Mutating a nanobody against a phosphate ABC transporter substrate-binding protein

The target was the phosphate ABC transporter substrate-binding protein of Glaciecola sp., possibly a single domain of it: MPLVLAVHQDNEISSLDKKDVIDIYMGRYSTFPNGQIAKPVDFPTNSIERTTFYQALVGKTERKINAYWSRLLFSGRATPPLEASSKQAVIDLLGESTLIYIHKGDITKEMKIVYQL

The starting nanobody, numbered sequentially along its chain, was: QVQLQESGGGLVAAGGSLRLSCAASGNNFKIEAMGWYRQAPGKERELVASITSSGSTKYADSVKGRFTISRDNAKNTVYLAMASLKPEDTAVYYCAALVYLLDDDDDDDYDLKIYWGQGTQVTVSS

Predicted structure:
């Protein structure tokens, strides 16, 4: 059940490496490598997609990701990814600047895959 | 569950001083850091000062040299001494705590959450 990272078909980015995805999702950079704004989207809290994503990306439980963000928010250093309310909301949030993760079988014609987990 | 109780707010003339306190209470918790945030009307909530359990402090640039944060670890209490107050310091001040919730299941996994007080009004008259 592979997860992939996707952007809108019209996004200039065609590929990311794992470090790029980590840097964006963990709040280290607010831009894609080409300098354009990157707006990461998370699946809902406790969803299988969210749990699977962070385990594959950084080897961390969702609880540890939440702790990471609690520390950053308390210190005022960064803003977490936008949490979508459902899988459909993830699809609907797809825009010029967004970065999403999704199961490969759920990819739509408006998406292009930029990294496979 | 953790509850935070602020006190010490009020009305003060410009140039004056106030001291805010905030005590944390509850069961099965350990504090990693405590701090004070403020929110003026029409503005975003901002960090004013924070202090870790080991005593490391951080201050917003706008309050450095005028405000001092301190804590009593035994009482789980944080204090904010505010001196040389300006009308621009007028805001609701919120105590916040970054807290480990302790669990009987002693794995490497833990919950770390931010708890907020109800807020105390500080008004500095010109």
């Amino acid at each position: 059940m592979p997860l992939v990272l996707a952007v809108h078909q019209d996004n200039e980015i065609s590929s990311l490496d794992k470090k790029d995805v980590i840097d964006i999702y963990m709040g280290r950079y607010s831009t894609f490598p080409n300098g354009q704004i990157a707006k990461p989207v998370d699946f809902p809290t406790n969803s299988i997609e969210r749990t699977t994503f962070y385990q594959a990306l950084v080897g961390k439980t969702e609880r540890k990701i939440n702790a990471y963000w609690s520390r950053l928010l308390f210190s005022g250093r960064a803003t977490p990814p936008l949490e979508a309310s459902s899988k459909q909301a993830v699809i609907d949030l797809l825009g010029e600047s967004t970065l999403i993760y999704i199961h490969k079988g759920d990819i739509t014609k408006e998406m292009k895959i930029v990294y496979q987990l | 569950q953790v509850q935070l109780q602020e006190s010490g707010g009020g009305l003060v003339a410009a140039g004056g001083s106030l001291r805010l306190s905030c005590a944390a209470s509850g069961n099965n918790f350990k504090i990693e850091a405590m701090g004070w945030y403020r929110q003026a009307p029409g503005k975003e909530r901002e960090l004013v000062a924070s202090i870790t359990s080991s005593g490391s402090t951080k201050y917003a640039d706008s309050v450095k040299g005028r405000f001092t944060i301190s804590r009593d670890n035994a009482k789980n209490t944080v204090y904010l001494a505010m001196a040389s107050l300006k009308p621009e310091d007028t805001a609701v001040y919120y105590c916040a705590a970054l807290v480990y919730l302790l669990d009987d299941d002693d794995d490497d996994d833990y919950d770390l959450k931010i708890y907020w007080g109800q807020g105390t009004q500080v008004t500095v008259s010109s």

All structures and binding effects described here were computed, and none was tested by experiment.

Trial 1 made S50G in CDR2, where the serine had rested against target F74. Predicted affinity fell, and the starting design remained the parent. The variant could not be placed reliably on the target, perhaps because in this binding arrangement glycine left the aromatic ring with less support.

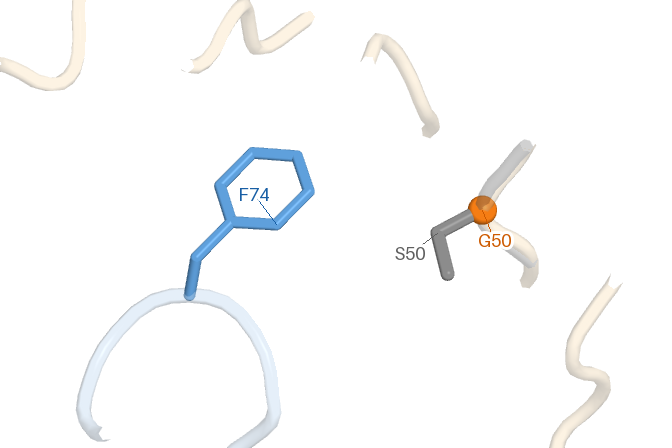
S50G near target F74, with the variant laid onto the parent's pose (old side chain gray, new orange, target residues blue). Throughout, dashed lines are the polar contacts of just the one model drawn; some don't hold up in repeat predictions, and the text doesn't count them.

Trial 2 combined K58T+D109Y+D111Q. In CDR2, K58 had hydrogen-bonded to the backbone of target S75; in CDR3, D109 had touched target R63 and D111 had formed a salt bridge with it. The variant was predicted to bind more weakly and was dropped. Its position was uncertain, but removing the negative charges beside the arginine was one plausible cost.

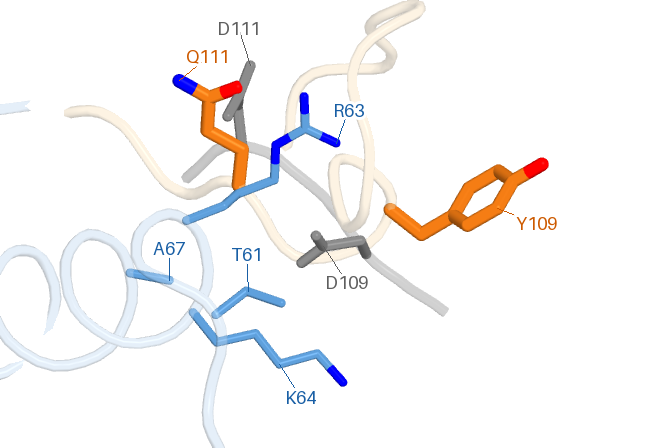
D109Y+D111Q laid onto the parent's pose, with target T61, R63, K64 and A67.

Trial 3 tested K113L at a CDR3 lysine with no consistent target contact. Predicted affinity was essentially unchanged, so the parent stayed. The leucine only grazed target S70, and nanobody I114 gained contact with target L73, apparently too little to matter.

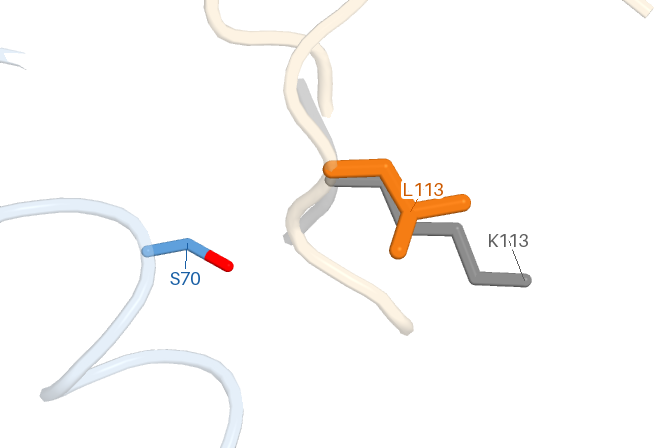
K113L with target S70.

Trial 4 tried S50G+D111P, altering the residues that met target F74 and R63, respectively. The modelled interaction got weaker, and the pair was discarded. No dependable pose emerged. Proline could not form the salt bridge and may have constrained the loop, although S50G alone had already been unfavorable.

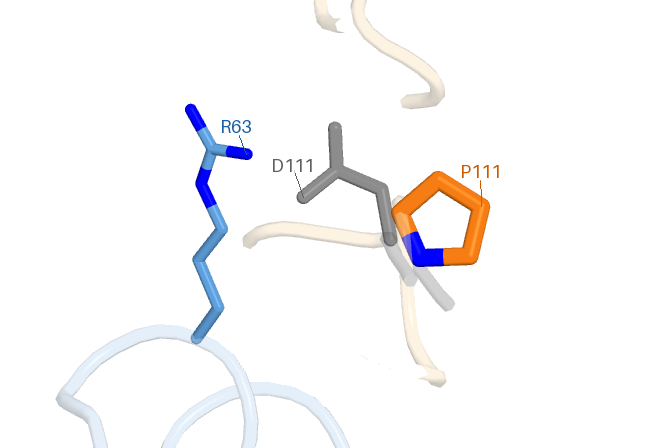
D111P with target R63.

Trial 5 made L112G in CDR3. The leucine had lain against target A67 and R71, with a backbone hydrogen bond to target S70. Predicted affinity was lower, and leucine was retained. The variant's placement was unclear; glycine probably both removed packing against the target helix and loosened the loop.

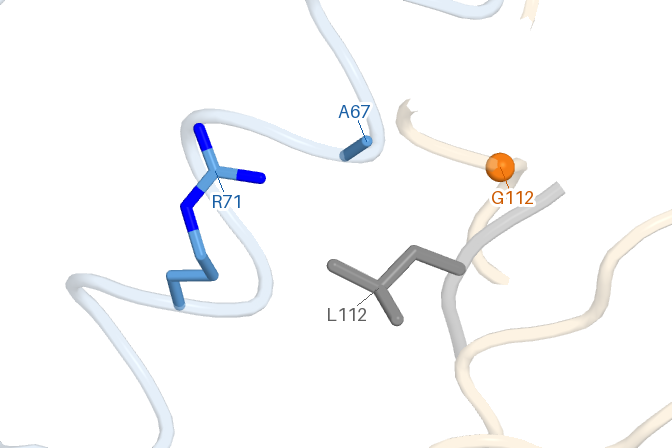
L112G with target A67 and R71.

Trial 6 changed CDR3 with A96G+L98I+I114P. A96 had brushed target F74, L98 had contacted target S70, R71 and F74, and I114 had met target S70 and F74. Predicted affinity fell, leaving the parent in place. The model settled on no clear arrangement, possibly because so much of the surface around target F74 was reshaped at once.

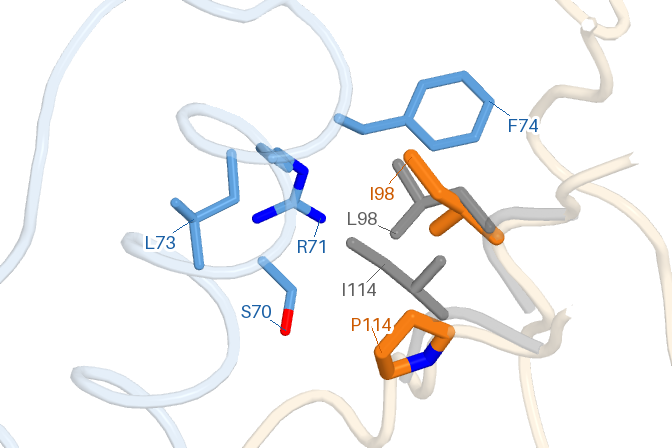
L98I+I114P laid onto the parent's pose, with target S70, R71, L73 and F74.

Trial 7 introduced L102F+D104G at CDR3 positions with no lasting target contact. This variant was predicted to bind more tightly and became the parent. Neither new residue engaged the target, but nanobody D109 now formed a salt bridge with target R63, and I114 reached target L73. The pair may have acted indirectly, through the shape of the loop.

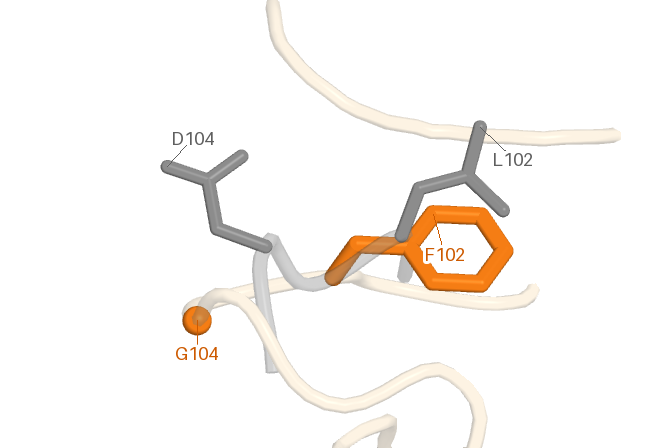
L102F+D104G, with no target residue close enough to draw.

Trial 8 combined S50G+S54G+L98T. In this parent, S50 had only skimmed target F74, S54 in CDR2 had made no regular contact, and L98 had lain against target S70, R71 and F74. Predicted affinity rose, and all three mutations were carried forward.

The nanobody shifted on the target. T98 met target S70 and L73, while G50 still skimmed target F74. In the framework, Y37 gained packing with target L73 and T79, and L47 with target F74. The hydrogen bonds from Y37 to the target F74 backbone and from Y100 to target R71 disappeared, as did the contact of L112 with target A67. Smaller side chains may have let the framework settle onto the hydrophobic patch. S50G had been unfavorable alone, so its effect either depended on its companions or was outweighed by them.

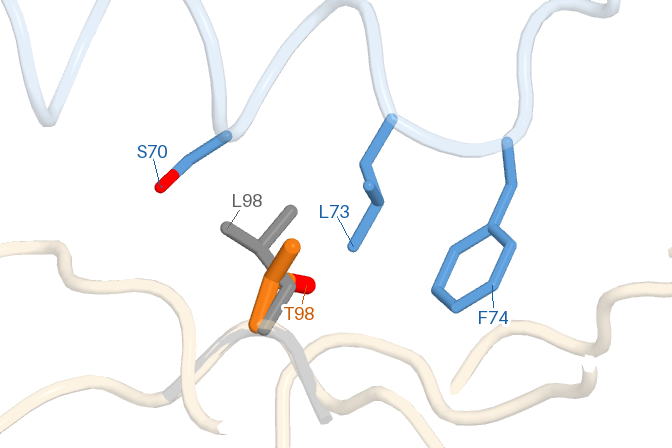
L98T with target S70, L73 and F74, the old binder laid onto the new pose.

Trial 9 tested G35L+K58I+D111F. G35 in CDR1 had lightly touched target F74, K58 had rested on target S75, and D111 had packed and paired its charge with target R63. Predicted affinity fell sharply, and the parent was kept. With no reliable pose, crowding at position 35 and loss of the salt bridge were plausible but inseparable causes.

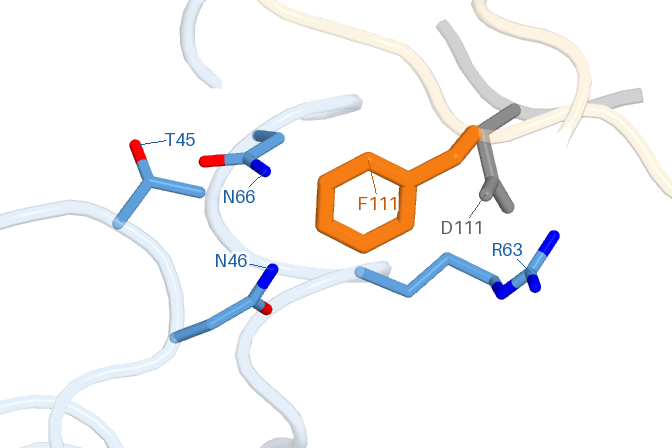
D111F with target T45, N46, R63 and N66.

Trial 10 made T52S at a CDR2 position without a stable target contact. The modelled interaction got stronger, and this variant became the parent. The serine made no stable contact either. Framework E44 newly touched target I37, but the contacts did not explain how losing a methyl group helped.

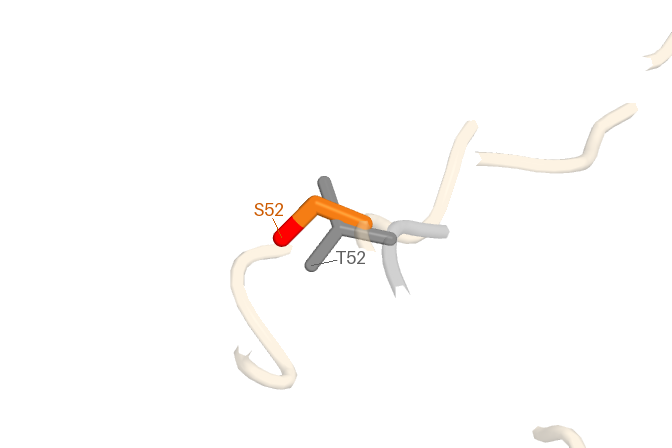
T52S, with no target residue close enough to draw.

Trial 11 returned to K113L, the lysine now lying at the fringe of target T45, N66 and S70. Predicted affinity stayed about level, and the mutation was not adopted. Leucine settled against target N66, a contact that seemed to add little by itself.

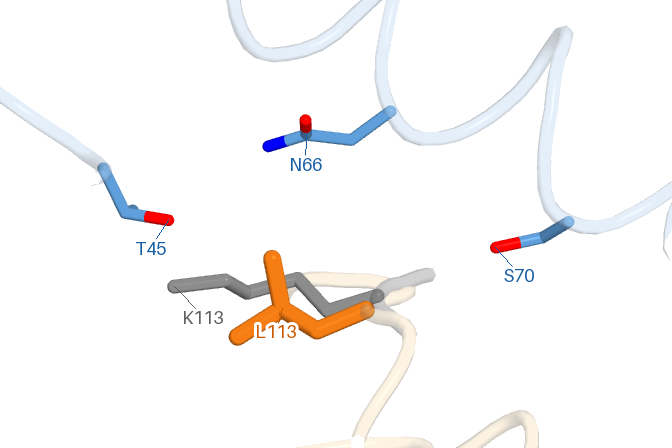
K113L with target T45, N66 and S70.

Trial 12 paired T98L+I114V. T98 had contacted target S70 and L73, and I114 had covered target W69, S70 and L73. The variant was predicted to bind much more weakly and was set aside. Its placement was uncertain. Leucine may have been too bulky for the shifted arrangement, while valine offered the target helix less hydrophobic surface.

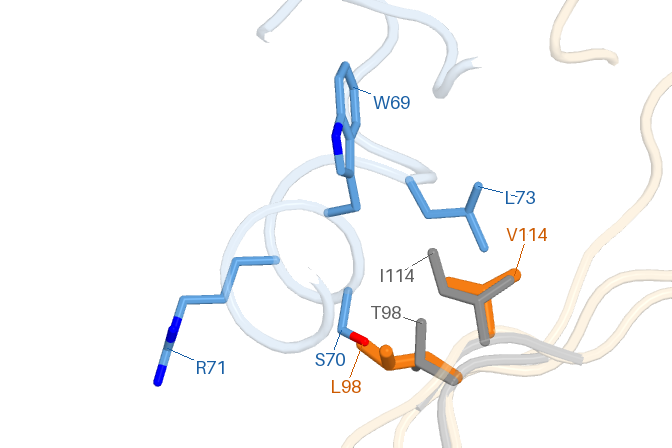
T98L+I114V laid onto the parent's pose, with target W69, S70, R71 and L73.

Trial 13 combined K30R+E32D+K113L. The CDR1 residues K30 and E32 had no persistent target contact in this parent, and K113 had grazed target T45, N66 and S70. Predicted affinity was higher, making this the new parent. L113 again met target N66, R30 and D32 stayed unengaged, and nanobody K58 lost contact with target S75. Since K113L alone had changed little, the CDR1 mutations probably contributed, though the contacts did not show how.

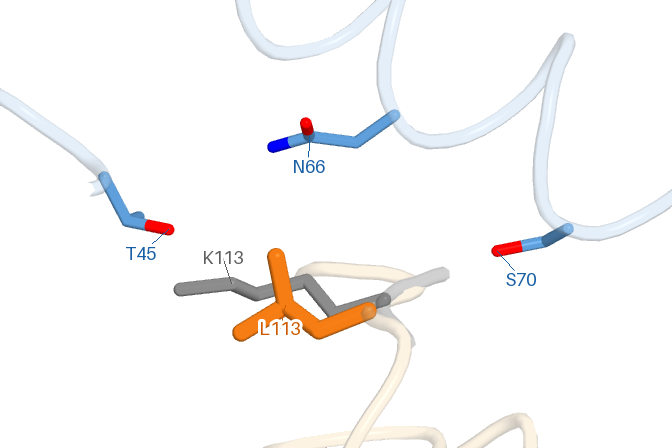
K113L with target T45, N66 and S70.

Trial 14 made L112F, where the leucine had rested on target S70. The modelled interaction got much weaker, so leucine stayed. Phenylalanine contacted target A67 and S70, and its backbone hydrogen-bonded to target N66, but neighboring L113 lost its packing against that asparagine. The larger ring may have displaced the loop, at a cost its new contacts could not repay.

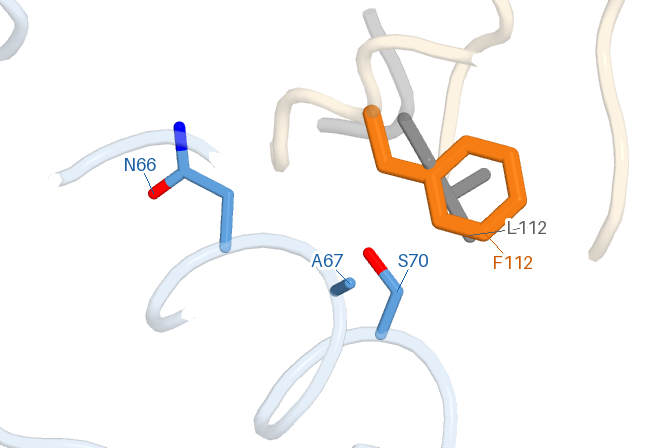
L112F with target N66, A67 and S70.

Trial 15 tried G35F+A97V+L112A. G35 had brushed target F74, A97 in CDR3 had brushed target L73 and F74, and L112 had contacted target S70. Predicted affinity was far lower, and the parent stood. The variant found no convincing position. Added bulk may have crowded the hydrophobic patch, while alanine removed most of the packing at position 112.

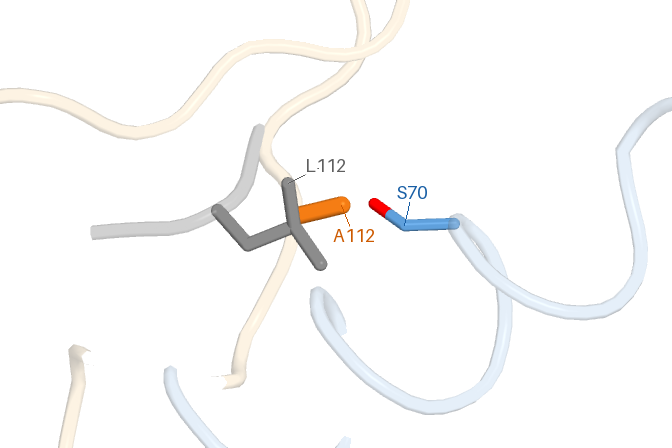
L112A laid onto the parent's pose, with target S70.

Trial 16 restored starting residues with G50S+T98L+L113K. G50 had skimmed target F74, T98 had met target S70 and L73, and L113 had touched target N66. Predicted affinity fell steeply, and the reversions were discarded.

The pose shifted and earlier contacts returned: L98 with target S70, R71 and F74, L112 with target A67, and the hydrogen bonds from Y37 to target F74 and from Y100 to target R71. S50 and K113 made only glancing contacts. Nanobody Y37 lost its packing with target L73 and T79 and its hydrogen bond to the target L73 backbone. This suggested that positions 50 and 98, one or both, helped select the pose.

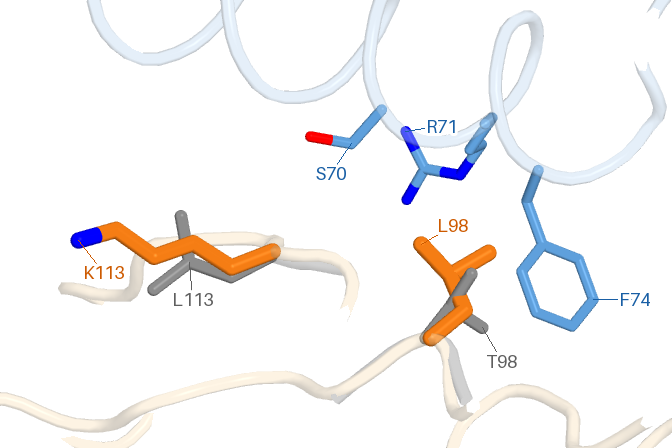
T98L+L113K with target S70, R71 and F74, the old binder laid onto the new pose.

Trial 17 revisited L112G, again removing the leucine that lay on target S70. This variant was predicted to bind far more weakly and was not kept. Glycine only grazed target N66, A67 and S70, and nanobody Y110 lost its backbone hydrogen bond to target R63. With both smaller and larger replacements faring poorly, leucine seemed the right size to brace this stretch of CDR3.

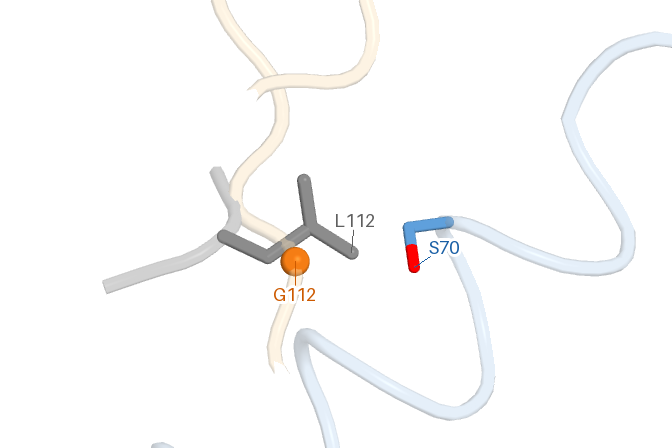
L112G with target S70.

Trial 18 combined G50S+D109Y+D111E. G50 had lightly touched target F74, D109 had brushed target R63, and D111 had formed the salt bridge with that arginine. The modelled interaction got far weaker, and the parent was retained. S50 pressed against target F74, Y109 had no consistent contact, and nanobody E44 lost its packing with target K39. E111 only grazed target R63 and N66. Keeping the charge did not keep the salt bridge, perhaps because glutamate was too long, though the other mutations could have contributed.

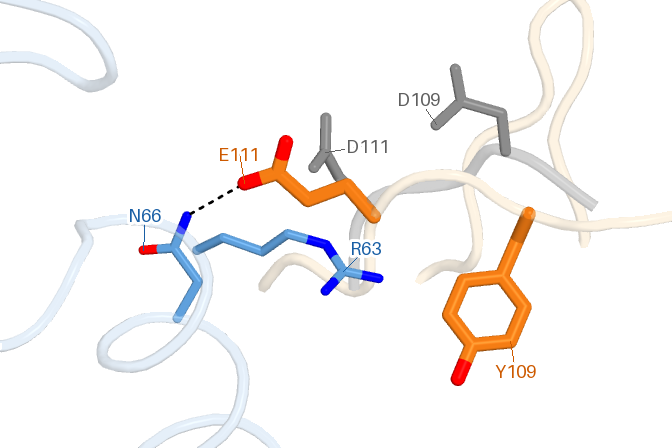
D109Y+D111E with target R63 and N66.

The best design overall came from trial 13 and carried K30R+E32D+S50G+T52S+S54G+L98T+L102F+D104G+K113L. It was predicted to bind much more tightly than the start, with moderate confidence in the modelled interface.

Its sequence was: QVQLQESGGGLVAAGGSLRLSCAASGNNFRIDAMGWYRQAPGKERELVAGISSGGSTKYADSVKGRFTISRDNAKNTVYLAMASLKPEDTAVYYCAATVYLFDGDDDDDYDLLIYWGQGTQVTVSS

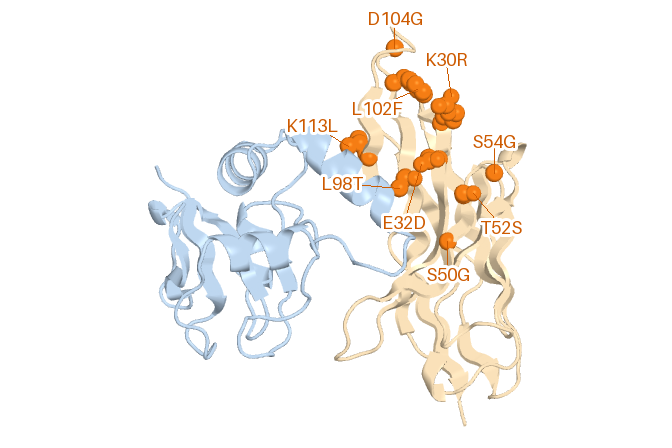
The final complex, with the target pale blue, the nanobody pale orange and side chains differing from the start as orange spheres.

The predictions favored a binder that covered target L73 and F74 with hydrophobic side chains. Nanobody A33, L47 and A96 met target F74, and W116 met target L73. Y37 contacted both, along with target T79, and hydrogen-bonded to the target L73 backbone. Along the target helix, compact T98 suited S70 and L73, a leucine at 112 suited S70, and I114 spanned W69, S70 and L73. L113 touched target N66 but appeared optional. Acidic residues met the target's positive charges, D111 pairing with R63 and E44 with K39, while the Y110 backbone also held target R63.

The predictions argued most directly against glycine or phenylalanine at 112. Variants that replaced D111, added bulk at 35, changed I114, or restored serine at 50 or leucine at 98 after the pose shift also fared poorly, though always with other mutations present. Finally, they favored keeping the loop changes away from the interface, where several gains in predicted affinity arose without the mutated residues steadily touching the target.